How does a binder grip a surface made mostly of loops, where aromatic rings and prolines sit beside exposed backbone? Nonpolar faces need covering, while any polar group buried with them needs a hydrogen-bond partner. Here the target is a blue (type 1) copper domain-containing protein from Myxococcota, and the binder is a nanobody.

Target sequence: MRLPLALSVLLATTACGGDDGGGTAVDAPSSTVARVQCGGATIAGTVTAPGFAFTPMATTISVGQVVQFMMPATHNAISDEGLFTADFNATVCYRFDAARTYPFHCGPHGFTGTIVVQ

Starting nanobody: QVQLQESGGGLVQAGGSLKLSCTASGLISSIVDLGWFRQIARKKREFVASILTSSGRTNYLDSVKGRFIISRDDAKNTLYLQMNSLKPEDTAVYYCAAFLKLPVGGTLIDIEYWGQGTQVTVSS

Predicted structure:
């Protein structure tokens, strides 16, 4: 006596994403530092890296102002606190909404810089 | 091509001083920045200090500020690192590095050259 199992339509309802499971991904963006389009932004400071140093090494801005990072092929800029990044060969802009100092470094070389928001 | 030759490493007591030298030869007119890096055992190489060739502006790792002084002698094509108030945690292989911008087909290419390193050991 064989009972046929009626297979209903399988819904591919796989619970995925930032749900659960093991390891928790920590979001890098925060409400105090926001990536913005460089086009149409008023740039209060520009950070470059023409050698083994950021230029300027410290960038002082006011709350709510935008910094442009213009990185060469040889350097990136990584927030020490995981709040922003500027990759190799990238030009990116960030708005800083909290009064504090934001340290960052070049990944391969380790030299440092700061955004000083006051 | 740039060749970098370090000297002046050795064994020193904590609180002591040591001066490293790095002599550059070859295409030295294309060097835009010079620096010292160090490798502590089992760690990534880390930045120590740099000096821009155009302005003499210096940059330091925070933990060495006030203890280490980078300088250069253009007549001798030599970079120096004066290391004062040395601590056991300063024990590392110290590398000289040069950052160049070279013209290749009308485009400037960024190139790095590295010395072979010199051992600094600070005993307690």

All structures and binding effects here are computed from models, not measured. Residues are numbered sequentially along each chain, without an antibody scheme. Every swap is in the binder, and each variant is built on and compared with the incumbent, the best design so far.

Problem: Is swapping Thr58 to Val bad news for binding?

Solution: It is predicted to be neither good nor bad, so the incumbent stays. Both side chains only graze target Met57 from CDR2, suggesting that the threonine hydroxyl contributes little.

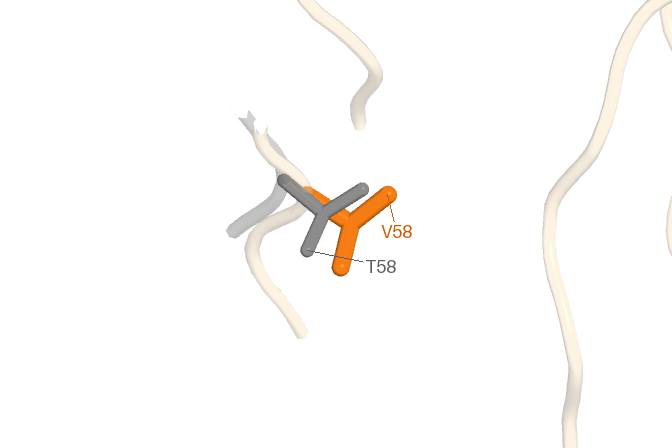
Thr58 to Val, with the old side chain gray and the new one orange; target residues, blue in the close-ups, are too distant to appear here. Here and below, any dashes link polar atoms that lie close in one sampled model; the discussion ignores those that don't recur across predictions.

Problem: What would you expect from Gly35 to Asp?

Solution: Expect much weaker binding; the swap is dropped. This CDR1 glycine just brushes target Phe52, and the variant finds no reliable binding pose. A carboxylate probably lacks both room and water beside that ring.

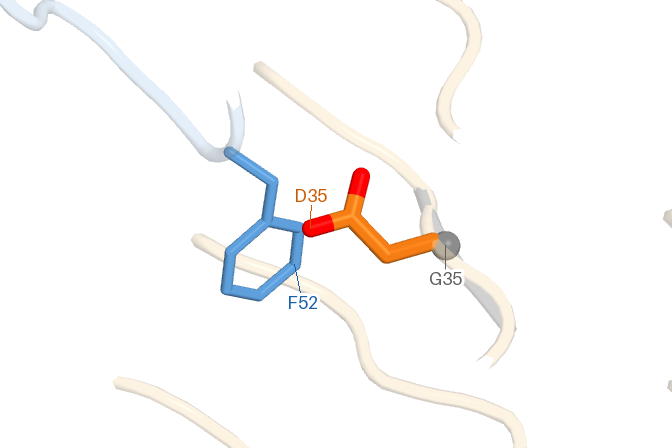
Gly35 to Asp, overlaid on the earlier pose, with target Phe52.

Problem: In short, what is the expected effect of Phe99 to Tyr?

Solution: It is expected to enhance binding, and this variant becomes the incumbent. The CDR3 ring still rests against target Gly51, Phe52 and Thr74, but now also reaches Pro50 and His75 and hydrogen-bonds to Thr74. Binder Lys101 gains contact with target Pro50 too. Tyrosine seems suited to a patch that offers both packing and a polar partner.

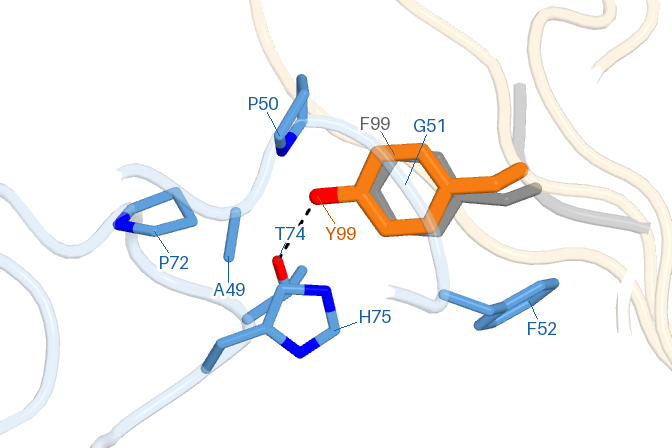
Phe99 to Tyr, with target Pro50, Gly51, Phe52, Thr74 and His75.

Problem: With both Ser50 to Val and Glu112 to Ser, would binding get stronger?

Solution: No, it is predicted to weaken sharply, and neither swap is kept. In the incumbent, Ser50 in CDR2 hydrogen-bonds to the backbone of target Phe52, while Glu112 in CDR3 lies against target Phe52 and His109 and hydrogen-bonds to the latter. Valine has no hydroxyl and serine lacks glutamate's reach. No dependable pose emerges, and the blame cannot be divided.

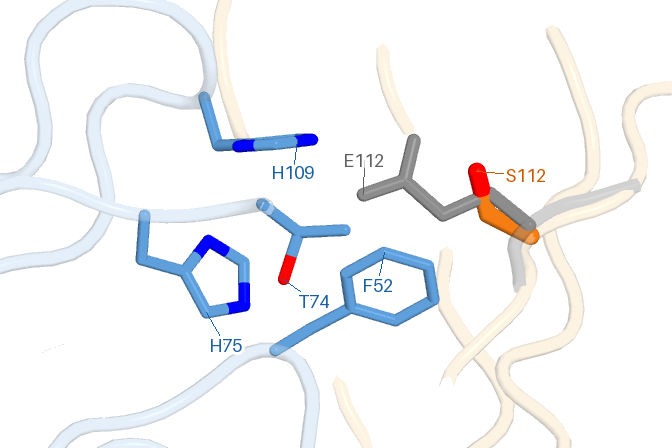
Glu112 to Ser, overlaid on the earlier pose, with target Phe52, Thr74, His75 and His109.

Problem: True or false: the Ala97 to Ile variant would outperform the incumbent.

Solution: False, it is predicted to underperform badly and is discarded. Either CDR3 residue touches target Phe52, but isoleucine's bulk appears to shift the fit. Binder Phe47 trades target Gly110 for Phe52, binder Asn59 loses target Met57, and binder Tyr99 loses target Pro50.

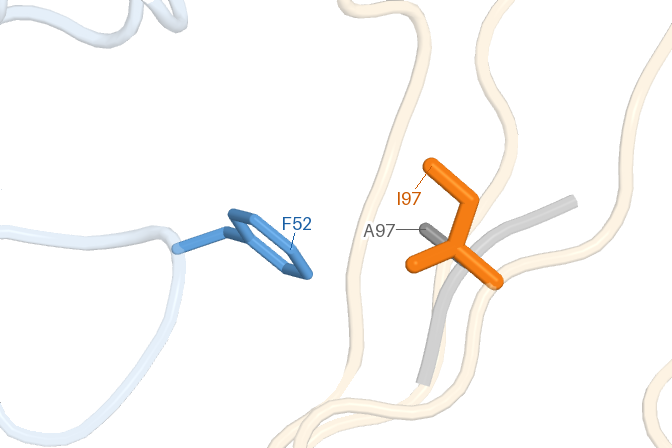
Ala97 to Ile, with target Phe52.

Problem: After Asp33 to Tyr, does the nanobody bind more or less avidly?

Solution: Far less avidly, the model suggests, so aspartate stays. From CDR1, it nestles against target Gly51 and Phe52 and hydrogen-bonds to the Phe52 backbone. Tyrosine yields no convincing pose, perhaps because its ring cannot fit so close to the loop.

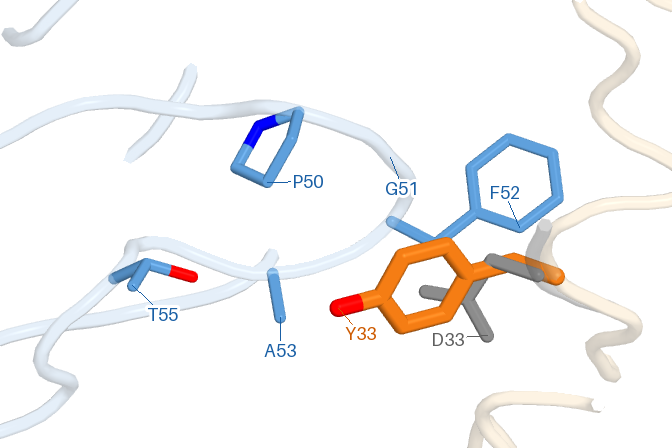
Asp33 to Tyr, with target Pro50, Gly51, Phe52, Ala53 and Thr55.

Problem: May I ask whether Asp33 to His is bad news?

Solution: Yes, predicted binding falls, and the swap is set aside. Histidine preserves aspartate's contacts, but binder Ser50 loses its hydrogen bond to the backbone of target Phe52. Even this smaller ring may crowd the site.

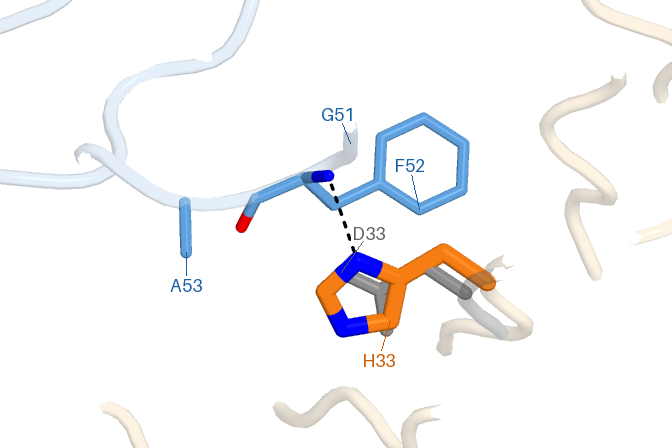
Asp33 to His, with target Gly51, Phe52 and Ala53.

Problem: What should we expect from Asp110 to Asn?

Solution: Expect weaker binding, so the incumbent stands. Both residues merely skim target Pro72 and Thr74 from CDR3, yet binder Lys101 loses contact with target Pro50. The negative charge may help position CDR3, though the contacts do not establish this.

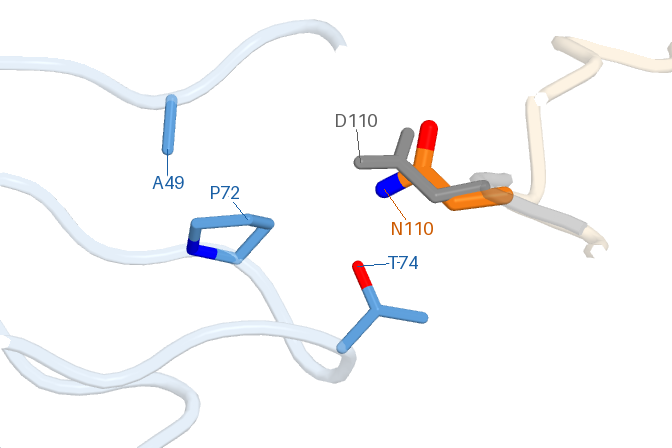
Asp110 to Asn, with target Ala49, Pro72 and Thr74.

Problem: Briefly, what effect is expected from Asp110 to Lys?

Solution: It is expected to diminish binding greatly and is not kept. Aspartate's light touch on target Pro72 and Thr74 gives way to no credible pose at all. Reversing the charge costs more than removing it, which suggests a preference for an acid, although lysine's length could also matter.

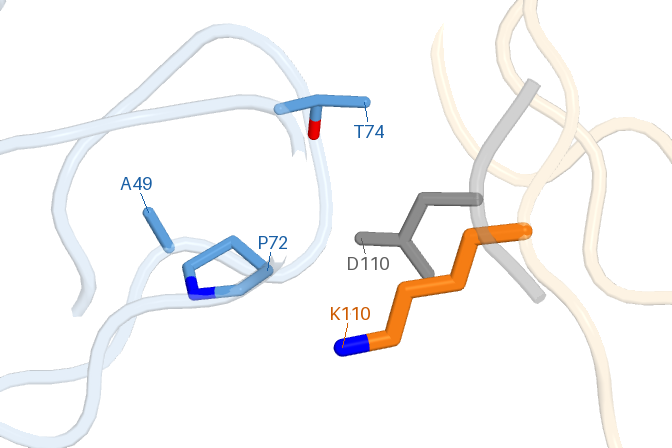
Asp110 to Lys, with target Ala49, Pro72 and Thr74.

Problem: If the binder carried Leu52 to Phe, would binding strengthen?

Solution: Yes, it is predicted to strengthen, giving a new incumbent. Leucine at this CDR2 position makes no lasting contact, whereas phenylalanine lies against target Pro50, Gly51 and Ala53. A broad, flat ring plausibly suits this stretch, whose small residues leave the loop accessible.

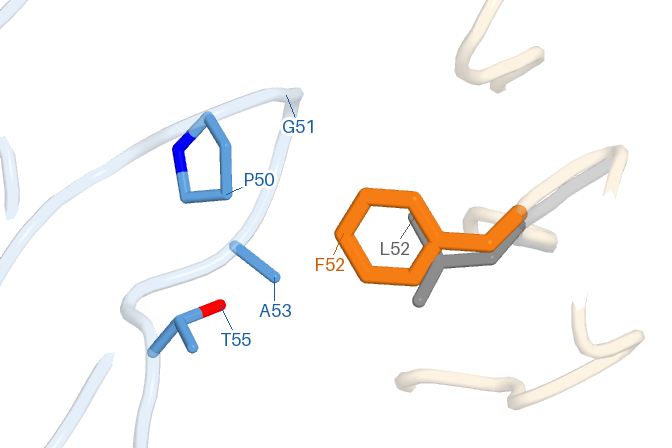
Binder Leu52 to Phe, with target Pro50, Gly51, Ala53 and Thr55.

Problem: True or false: Ser50 to Glu would beat the incumbent.

Solution: False, it is predicted to fall far behind, so serine remains. Glutamate still hydrogen-bonds to the backbone of target Phe52, but its length and charge seem to disturb its surroundings. Binder Asp33 loses its packing against target Phe52, binder Phe52 loses target Ala53, and the backbone hydrogen bond between framework Phe47 and target His109 disappears.

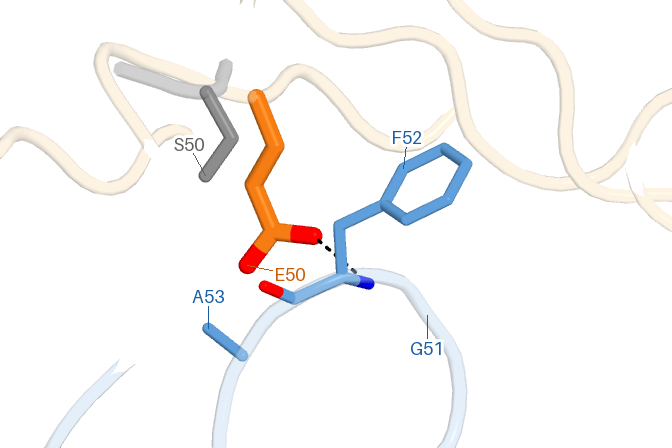
Ser50 to Glu, with target Gly51, Phe52 and Ala53.

Problem: After Pro103 to Tyr, is binding more or less avid?

Solution: Apparently neither; predicted binding is about the same, and proline is retained. Neither residue at this CDR3 position makes sustained contact with the target, so the added ring presumably has nothing to grip.

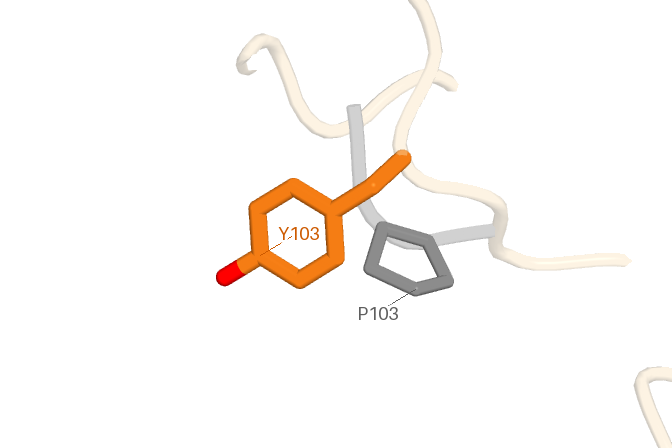
Pro103 to Tyr, with no target residue near enough to draw.

Problem: Are Asp33 to Ser and Ser55 to Asp, made together, bad news?

Solution: No, the prediction is good news, and both enter the incumbent. Ser33 keeps the contact with target Gly51 and the hydrogen bond to the target Phe52 backbone. It gives up packing against that residue, and binder Trp114 loses target His109. Position 55 in CDR2 has no persistent contact before or after. A compact polar residue at 33 would fit the earlier results with rings, but neither swap can be credited alone.

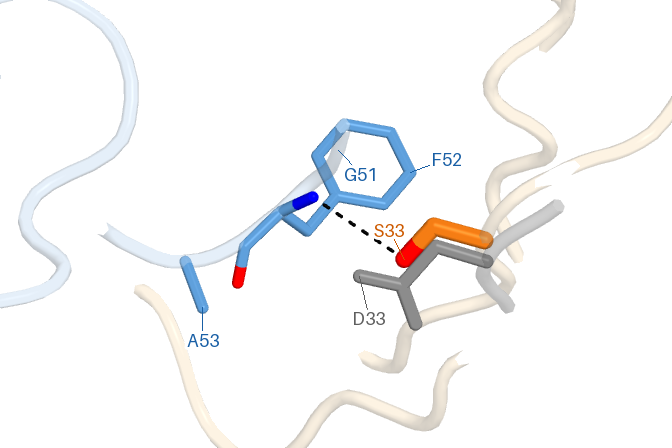
Asp33 to Ser, with target Gly51, Phe52 and Ala53.

Problem: What would you expect from Ser50 to Asn combined with Tyr99 to Phe?

Solution: Expect far weaker binding; both are rejected. Asn50 still touches target Phe52, but neither it nor binder Ser33 now hydrogen-bonds to that backbone. Phe99 keeps tyrosine's packing without the bond to target Thr74. Binder Asn59 and Lys101 lose target Ala53 and Pro50, respectively, although binder Trp114 regains target His109. The missing hydrogen bonds are a likely cause, with each swap's share unknown.

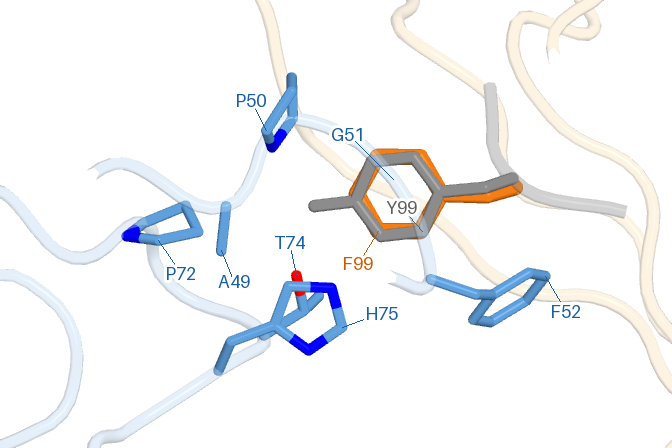
Tyr99 to Phe, with target Pro50, Gly51, Phe52, Thr74 and His75.

Problem: What is the expected effect of Glu112 to Ser on its own?

Solution: It is expected to diminish binding severely, so glutamate stays. Serine only grazes target Gly107, forfeiting the packing against target Phe52 and His109 and the hydrogen bond to His109. Binder Phe47 also loses its backbone bond to that histidine, while binder Asn59 and Tyr99 lose packing against target Ala53 and Thr74, respectively. Glutamate's long polar arm appears to anchor the whole arrangement.

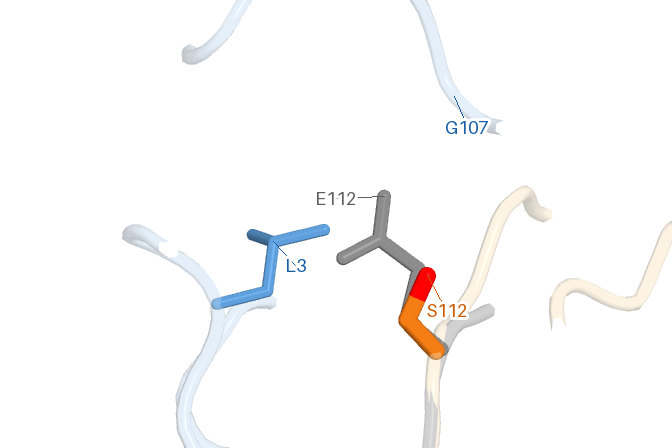
Glu112 to Ser, with the earlier binder overlaid on the new pose and target Leu3 and Gly107 drawn.

The best design overall carries Asp33 to Ser, Leu52 to Phe, Ser55 to Asp and Phe99 to Tyr. Its interface is modelled with confidence, and it is predicted to bind far better than the starting nanobody.

Final sequence: QVQLQESGGGLVQAGGSLKLSCTASGLISSIVSLGWFRQIARKKREFVASIFTSDGRTNYLDSVKGRFIISRDDAKNTLYLQMNSLKPEDTAVYYCAAYLKLPVGGTLIDIEYWGQGTQVTVSS

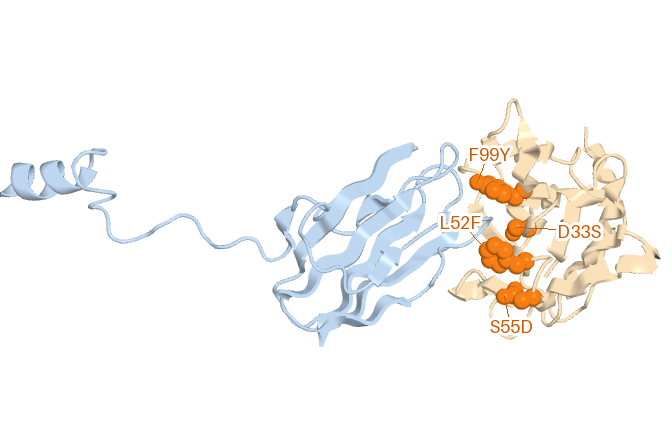
The final complex, with the target pale blue, the binder pale orange and the changed side chains as orange spheres.

What, then, does this target want? The predictions favor an interface built around its Phe52 and His109. Around target Phe52, they favor small binder residues: Gly35 and Ala97 beside the ring, and Ser33 and Ser50 hydrogen-bonding to the backbone. At target His109, they favor the reach of binder Glu112, alongside framework Phe37 and the backbone bond from Phe47, which were never varied.

Aromatic rings are favored where they find a surface: binder Phe52 over target Pro50, Gly51 and Ala53, and binder Tyr99 where it can also hydrogen-bond to target Thr74. Binder Asp110 is best left acidic despite its slight contact, while the swaps at 58 and 103 make little difference. The changes to avoid are added bulk at binder positions 33, 35, 50 and 97, a short side chain at 112, and a positive charge at 110.